# A minibinder for a DUF4249 family protein

Our target is a DUF4249 family protein from Bacteroidota.

Target sequence: MKTDRLNLFLAGFLILATVSCKPVVDYPDIPEISFTGVVVKDSSDVLDNDVKRVTLTFHMVDGNGDIGLATTDTSGPFNKDSLYYYNLFIQEYKGENGIFTEVPEPGGLKRFRIPDISPTGQNKTLIADISVTLEYPWSEFNPLPFNEFRYQLHLVDRALNHSNTDTTTVIVW

Starting binder: DDDDDDDDDRRYNFLTIRARNDDDDNDITVYSLIRDKNSRYVFVEIEDGDSVTYQWFEDDDDDDEDEREFRLRLLRDYADE

Computed backbone of the complex, before any changes:
């Protein structure tokens, strides 16, 4: 009589095995990002200059995987004179006593052109971890101009959808 | 030495992307060297499974073979860390 419980356990195990397929996660077609961390190191660059090396990391998901631009994607909205020649934007903020203001141009807005990393399979969902390493030269004779930093970042897809904006923790050096 | 006046142009930022499809084991890794002064890409290496491609951005007025070799070494140094 209790073979039914053993059969139910085996059937439950088989159901669990068939449910081992990944659940369908409904990611929107607009990219979403989240800041995941920052590491600051005292280091030397390849020219033997002392630098503060800041590595920012963030996570990105995009349901239709249309992040990225090929080298040949230089026409229309993606031409070299357009803001959308770039697709990753990181605005630097300088801090003084907890008050943060945008670092002006040149150099305040970091612009990056993520290449075409579109998935080739039937599932177009793109998941990426992105690290940006910024180096700030300094010396006893030319110290860093400010020592509290923060960054605000977002992505733009090929349909010109803007991701959410996310802001890093405060970086102190 | 006028070449020393361009040392600020040798400040670079490094961008690494590790991307995947949710259901696919094929990873794409991108290493990028970007000039800090103007955010212009200098060199990109794309690793897609067993394939590796390189993209050079030839927009430096004083570029030469020695400078391209330096930029390659710089990217590899960051990629190896």
């Amino acid at each position: 009589m209790k073979t039914d419980r053993l059969n139910l356990f085996l059937a439950g195990f088989l159901i669990l095995a068939t449910v081992s397929c990944k659940p369908v996660v409904d990611y929107p077609d607009i990219p979403e990002i989240s800041f995941t961390g920052v590491v600051v190191k005292d280091s030397s660059d390849v020219l033997d200059n002392d630098v503060k090396r800041v590595t920012l990391t963030f996570h990105m998901v995009d349901g239709n995987g249309d992040i990225g631009l090929a080298t040949t994607d230089t026409s229309g909205p993606f031409n070299k004179d357009s803001l959308y020649y770039y697709n990753l934007f990181i605005q630097e903020y300088k801090g003084e006593n907890g008050i943060f203001t945008e670092v002006p141009e040149p150099g305040g807005l970091k612009r990056f052109r993520i290449p075409d990393i579109s998935p080739t399979g039937q599932n177009k969902t793109l998941i990426a971890d992105i690290s940006v390493t910024l180096e700030y030269p300094w010396s006893e004779f030319n110290p860093l101009p400010f020592n509290e930093f923060r960054y605000q970042l977002h992505l733009v897809d090929r349909a010109l959808n803007h991701s959410n904006t996310d802001t890093t923790t405060v970086i102190v050096w | 030495d006028d070449d020393d006046d361009d040392d600020d142009d040798r400040r670079y930022n490094f961008l690494t992307i590790r991307a995947r499809n949710d259901d696919d084991d094929n990873d794409i890794t991108v290493y990028s060297l970007i000039r800090d002064k103007n955010s212009r890409y200098v060199f990109v290496e794309i690793e897609d499974g067993d394939s590796v491609t390189y993209q050079w951005f030839e927009d430096d007025d004083d570029d030469d073979e020695d400078e391209r070799e330096f930029r390659l070494r710089l990217l590899r140094d960051y990629a190896d860390e």

Every structure and outcome here comes from comparing computed models, and none is measured.

## T16I/Y78K

In the presence of T16I/Y78K, predicted binding appears diminished. In the parent, our best design so far, Thr16 pairs its backbone with target Ser131, while helix residue Tyr78 rests against target Arg53 and Glu135 and hydrogen-bonds to the latter. The variant cannot be placed reliably on the target, and we cannot separate the two substitutions.

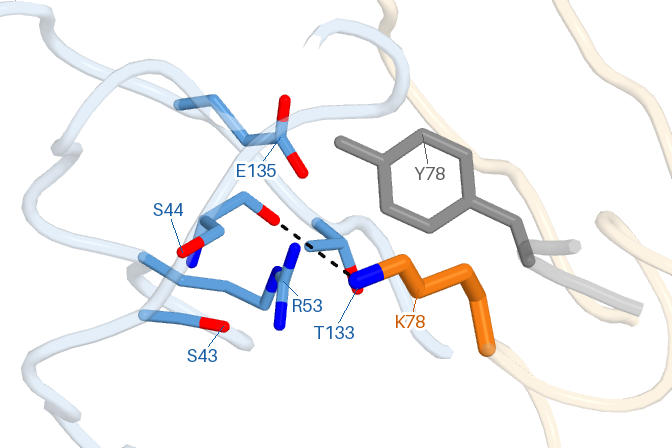
Y78K near target Arg53, Thr133 and Glu135, with the old side chain gray, the new one orange and target residues blue. Here and below, any dashes link polar atoms that lie close in one sampled model; the text counts only contacts that most of the models share.

## N13V/K37S/S39W

Should N13V/K37S/S39W be made, we expect recognition to deteriorate. The parent's Asn13 touches target Phe112 and Leu134, Ser39 hydrogen-bonds to the backbone of target Arg111, and Lys37 has no lasting contact. Again, no dependable complex emerges. Tryptophan might crowd the serine's site, but any of the three could be responsible.

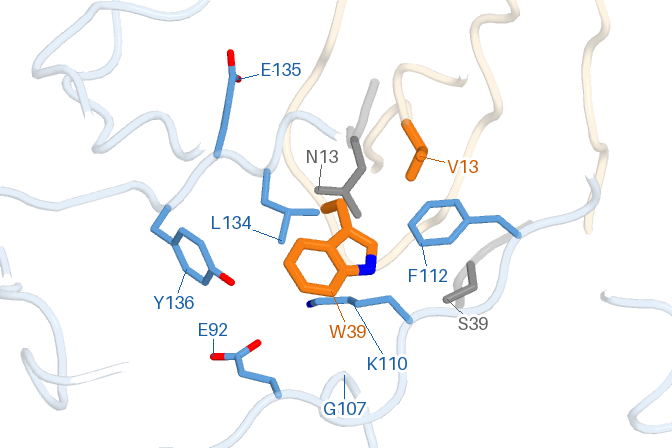
S39W and N13V, laid onto the parent's pose, near target Lys110, Phe112 and Leu134.

## F14H

Variant F14H behaves as a compromised binder in the models, with an uncertain position on the target. Phe14, in the binder's first strand, pairs with target Thr133 through its backbone. Histidine could do that too, so this contact doesn't explain the loss. Perhaps the smaller, more polar ring supports the strand less well.

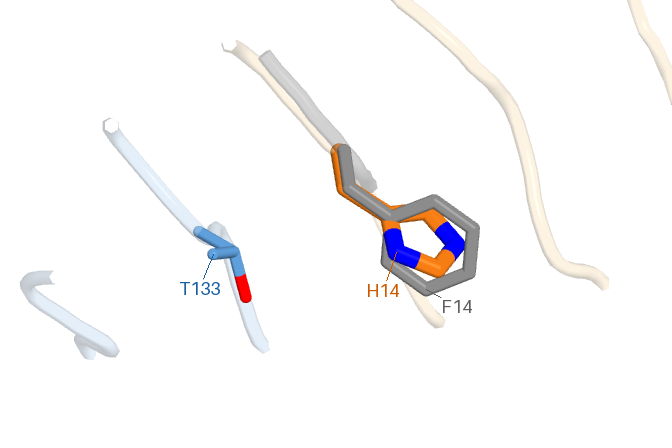
F14H beside target Thr133.

## D22G

With D22G present, predicted binding appears unaffected. The binder's loop residue Asp22 lies against target Thr125 and Ile127. Glycine instead makes a backbone hydrogen bond with Thr125, while binder Asn21 loses its own bond there. It looks like an even trade, and we keep the parent.

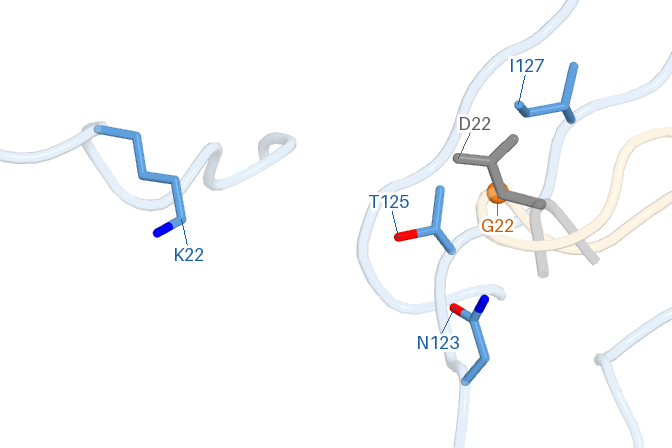
D22G near target Asn123, Thr125 and Ile127.

## D48R

Make D48R, and recognition is predicted to improve. Asp48, in the binder's third strand, has no regular partner. Arginine reaches the backbone of target Asp116 and Ser118 and hydrogen-bonds to both. Its length and hydrogen-bond donors seem well suited to this loop, and it replaces a negative charge near an acidic residue. This becomes the parent.

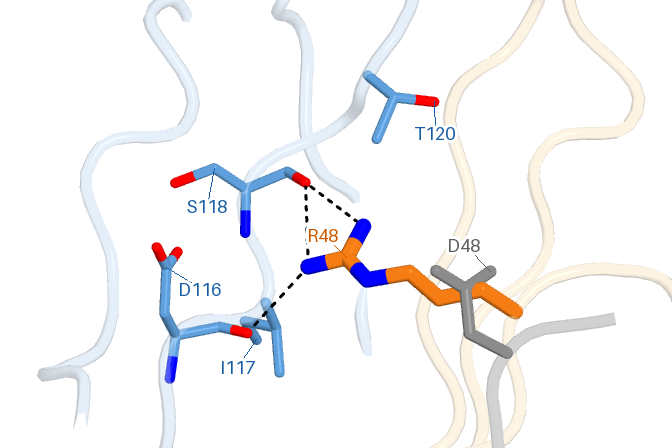
D48R beside target Asp116, Ile117 and Ser118.

## T16E/S39Q

Variant T16E/S39Q is modelled as an improved binder. Glu16 preserves the backbone pairing with target Ser131. Binder Ser39 touches target Tyr86 and bonds to the backbone of Arg111, whereas the longer glutamine keeps Tyr86 and both lies along Arg111 and hydrogen-bonds to it. That fuller contact may help, although neither substitution is tested alone. We carry both forward.

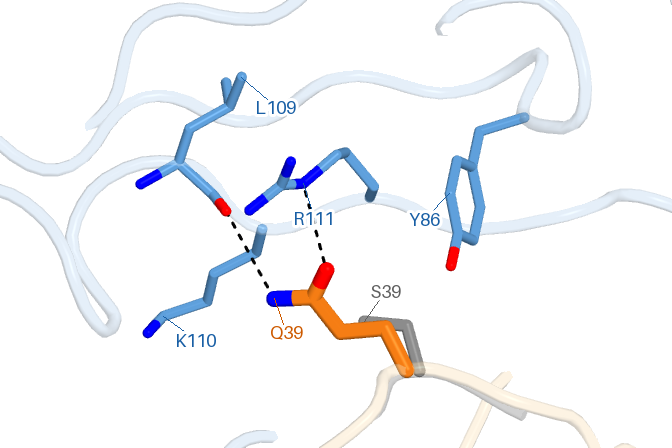
S39Q near target Tyr86, Lys110 and Arg111.

## F14Y

In the presence of F14Y, computed binding appears unchanged. Both residues pair with the backbone of target Thr133 and rest against it. Set beside the histidine result, this suggests that the position prefers a six-membered aromatic ring and tolerates a hydroxyl. The parent stays.

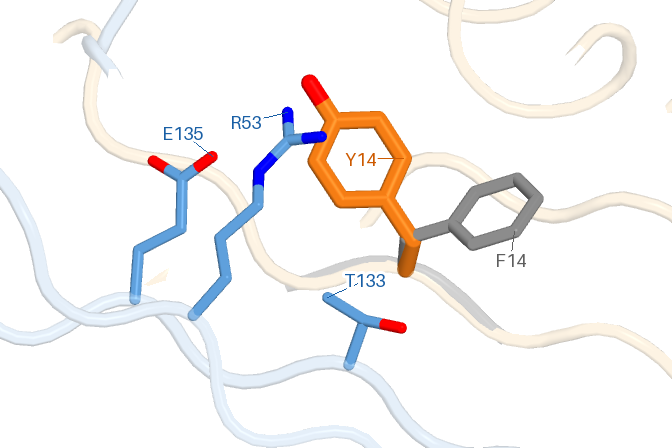
F14Y near target Arg53, Thr133 and Glu135.

## F57V

Should F57V be made, predicted recognition continues essentially unaltered. Phe57, in the binder's fourth strand, leans on target Thr71, which valine only grazes. Meanwhile, binder Asn26 picks up target Pro119 and Thr120. Either the ring contributes little or those gains compensate. We retain phenylalanine.

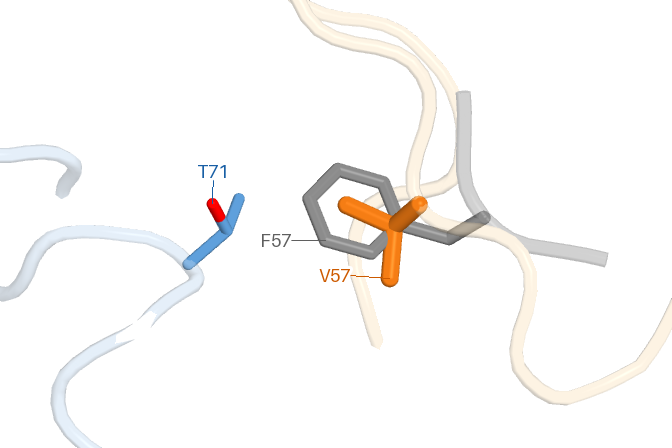
F57V beside target Thr71.

## I17V/N21D

Variant I17V/N21D comes out as a weaker predicted binder. The parent's Ile17 spans target Ile114 and Ile130, but the shorter valine reaches only Ile130. Binder Asn21 donates a hydrogen bond to the backbone of target Asn123, which aspartate merely brushes. Thinner hydrophobic packing is a plausible cause, though the two changes are confounded.

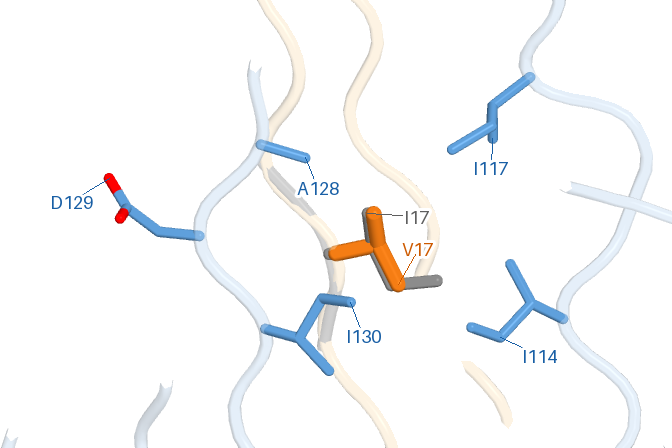
I17V near target Ile114 and Ile130.

## L74K

With L74K in place, modelled binding appears enhanced. Leu74, on the binder's helix, touches target Val46. Lysine forms a salt bridge with target Glu135, and binder Arg11 gains another with target Glu140. The lysine also approaches the like charge of target Arg53, but the attractions apparently outweigh that cost. We have a new parent.

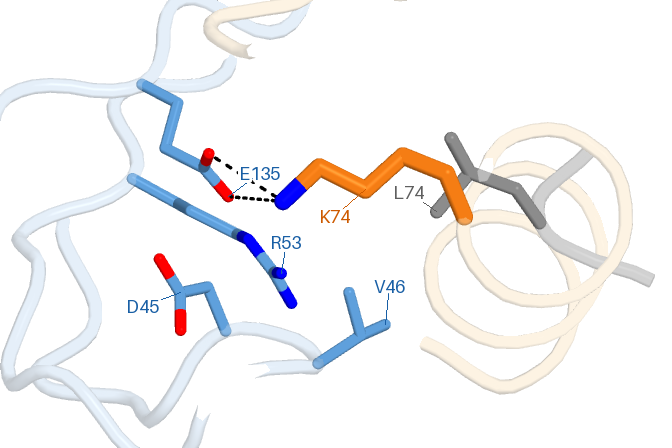
L74K near target Val46, Arg53 and Glu135.

## Y78H

Should Y78H be made, recognition is expected to worsen. The parent's Tyr78 covers target Arg53 and Thr133, while histidine hardly reaches Thr133. The salt bridges from binder Asp77 to target Arg53 and binder Arg11 to target Glu140 also disappear. A large ring probably helps seat the helix here, so tyrosine stays.

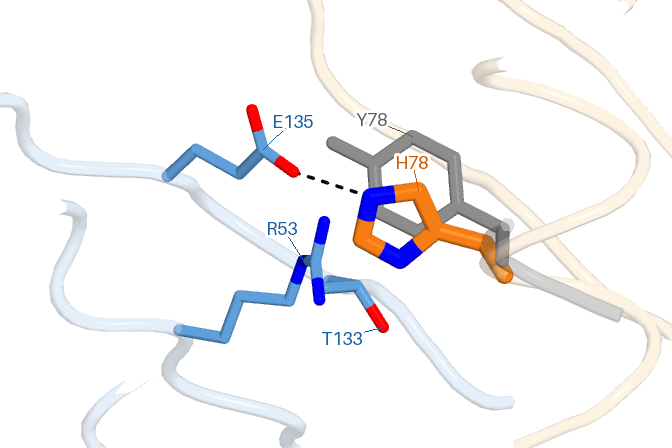
Y78H near target Arg53, Thr133 and Glu135.

## V30S

Variant V30S behaves as a severely compromised binder in the prediction. Val30, in the binder's second strand, sits against target Pro115. Serine gives up that contact, and the whole binder shifts, with Asn13 leaving target Leu134 and Ala19 leaving target Ala128. We infer that this small hydrophobic group anchors the interface, supports the binder's fold, or both.

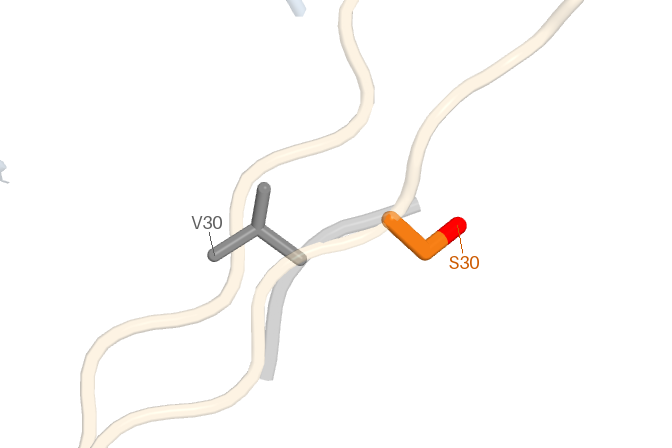
V30S, with the old binder laid onto the new pose and no target residue close enough to draw.

## D22G on the current parent

In the presence of D22G, predicted binding again appears unaffected. By now, binder Asp22 only skims target Val25, Tyr27, Thr125 and Ile127, and glycine holds no contact at all. This side chain seems dispensable, but removing it offers nothing, and the parent stands.

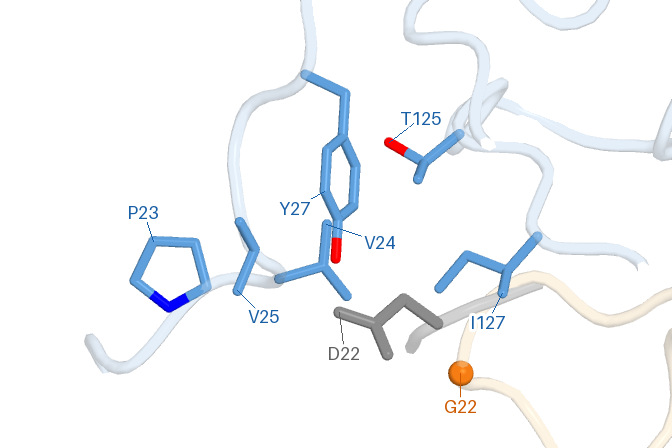
D22G near target Val25, Tyr27, Thr125 and Ile127.

## D23P/Y78H/E81D

If we make D23P/Y78H/E81D, predicted recognition deteriorates. Binder position 23 is marginal to target Asn123 either way. His78 again loses the tyrosine's packing, and shortening binder Glu81 to aspartate breaks its salt bridge with target Arg53. Y78H is unfavorable by itself, so we cannot tell what the others add.

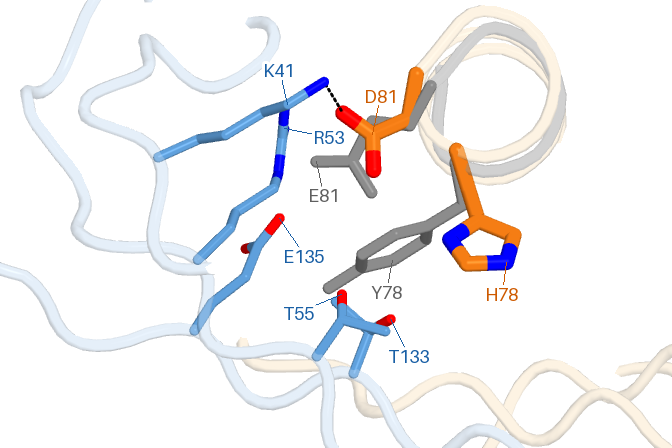
E81D and Y78H near target Lys41, Arg53 and Thr133.

## I46V

Variant I46V is computed to be about equivalent to the parent. Ile46, in the binder's third strand, touches target Pro115, and valine falls short. Compare Val30: contacts with the same proline need not matter equally. We keep isoleucine.

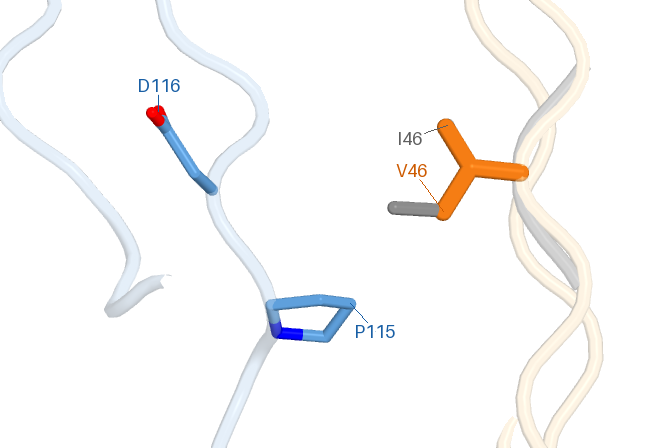
I46V near target Pro115 and Asp116.

## Y78W

With Y78W present, modelled binding appears unaffected. The binder's tryptophan gives up target Thr133 but still lies against target Arg53, which histidine fails to do. That fits a preference for a broad aromatic face beside the arginine. With no gain, we keep tyrosine.

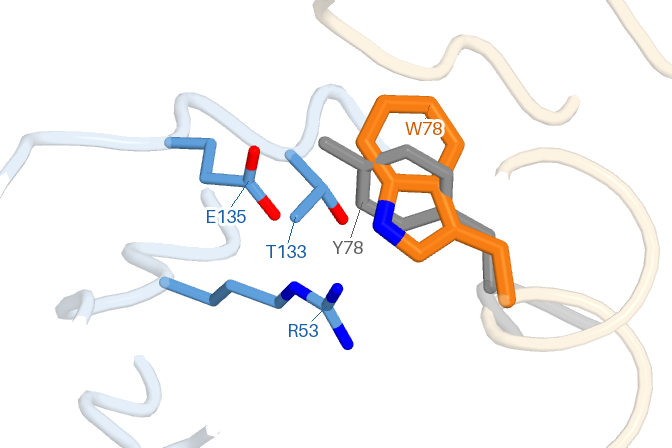
Y78W near target Arg53, Thr133 and Glu135.

## F14Y/N21D/Y41P

Should F14Y/N21D/Y41P be made, we expect recognition to improve. Tyr14 keeps the backbone pairing and adds packing against target Thr133. Asp21 exchanges hydrogen bonds to the target's Asn123 and Thr125 backbone for contact with Pro119 and Asn123. Pro41 largely abandons the tyrosine's hold on target Arg113. Elsewhere, binder Gln55 meets target Thr71, and binder Glu81 bonds to target Ser43.

These contacts don't readily explain the gain. F14Y alone is neutral in an earlier parent, and N21D also occurs in an unfavorable pair, so we credit the combination and carry all three forward.

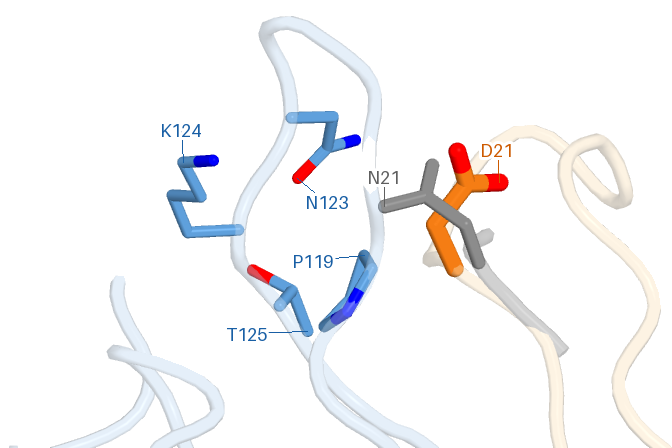
N21D near target Pro119, Asn123 and Thr125.

## D22G/N26D/F70D

Variant D22G/N26D/F70D is modelled as a poorer binder. Gly22 swaps packing on target Thr125 for a backbone bond, and Asp26 preserves the hydrogen bond to target Thr120. On the binder's helix, Phe70 covers target Val46 and Leu47, while aspartate touches neither, and the bridge from binder Asp77 to target Arg53 is lost. Putting a charge by this hydrophobic patch is the likeliest cause, though it isn't isolated. The parent remains.

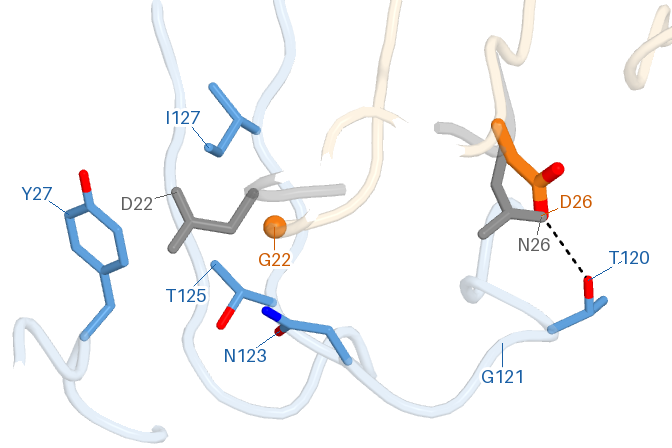
D22G and N26D near target Thr120, Asn123 and Thr125.

## What this target wants from a binder

The best design carries F14Y/T16E/N21D/S39Q/Y41P/D48R/L74K. It is predicted to bind far better than the start, with a confidently modelled interface.

Final binder: DDDDDDDDDRRYNYLEIRARDDDDDNDITVYSLIRDKNQRPVFVEIERGDSVTYQWFEDDDDDDEDEREFRLRKLRDYADE

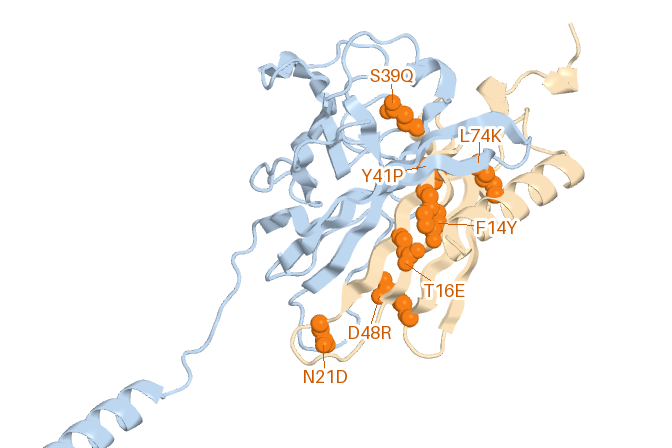
The final complex, with the target pale blue, the binder pale orange and side chains that differ from the start as orange spheres.

The predictions favor a binder that extends the target's sheet, pairing positions 14, 16, 18 and 20 with target Thr133, Ser131, Asp129 and Ile127. Binder position 14 takes phenylalanine or tyrosine. Alongside, the models favor hydrophobic side chains, most clearly Val30 against target Pro115. More tentatively, they favor binder Ile17 against target Ile114 and Ile130, and binder Phe70 over target Val46 and Leu47.

Around that core, they favor long polar side chains on the binder: Arg48 for the backbone of target Asp116 and Ser118, Lys74 for target Glu135, and possibly Gln39 for target Arg111. Target Arg53 seems best met by tyrosine or tryptophan at binder position 78, with acidic partners at 77 and 81.

Binder positions 22, 46 and 57 tolerate the smaller residues tried. The predictions argue against histidine at 14 or 78, probably against aspartate at 70, and most strongly against serine at 30.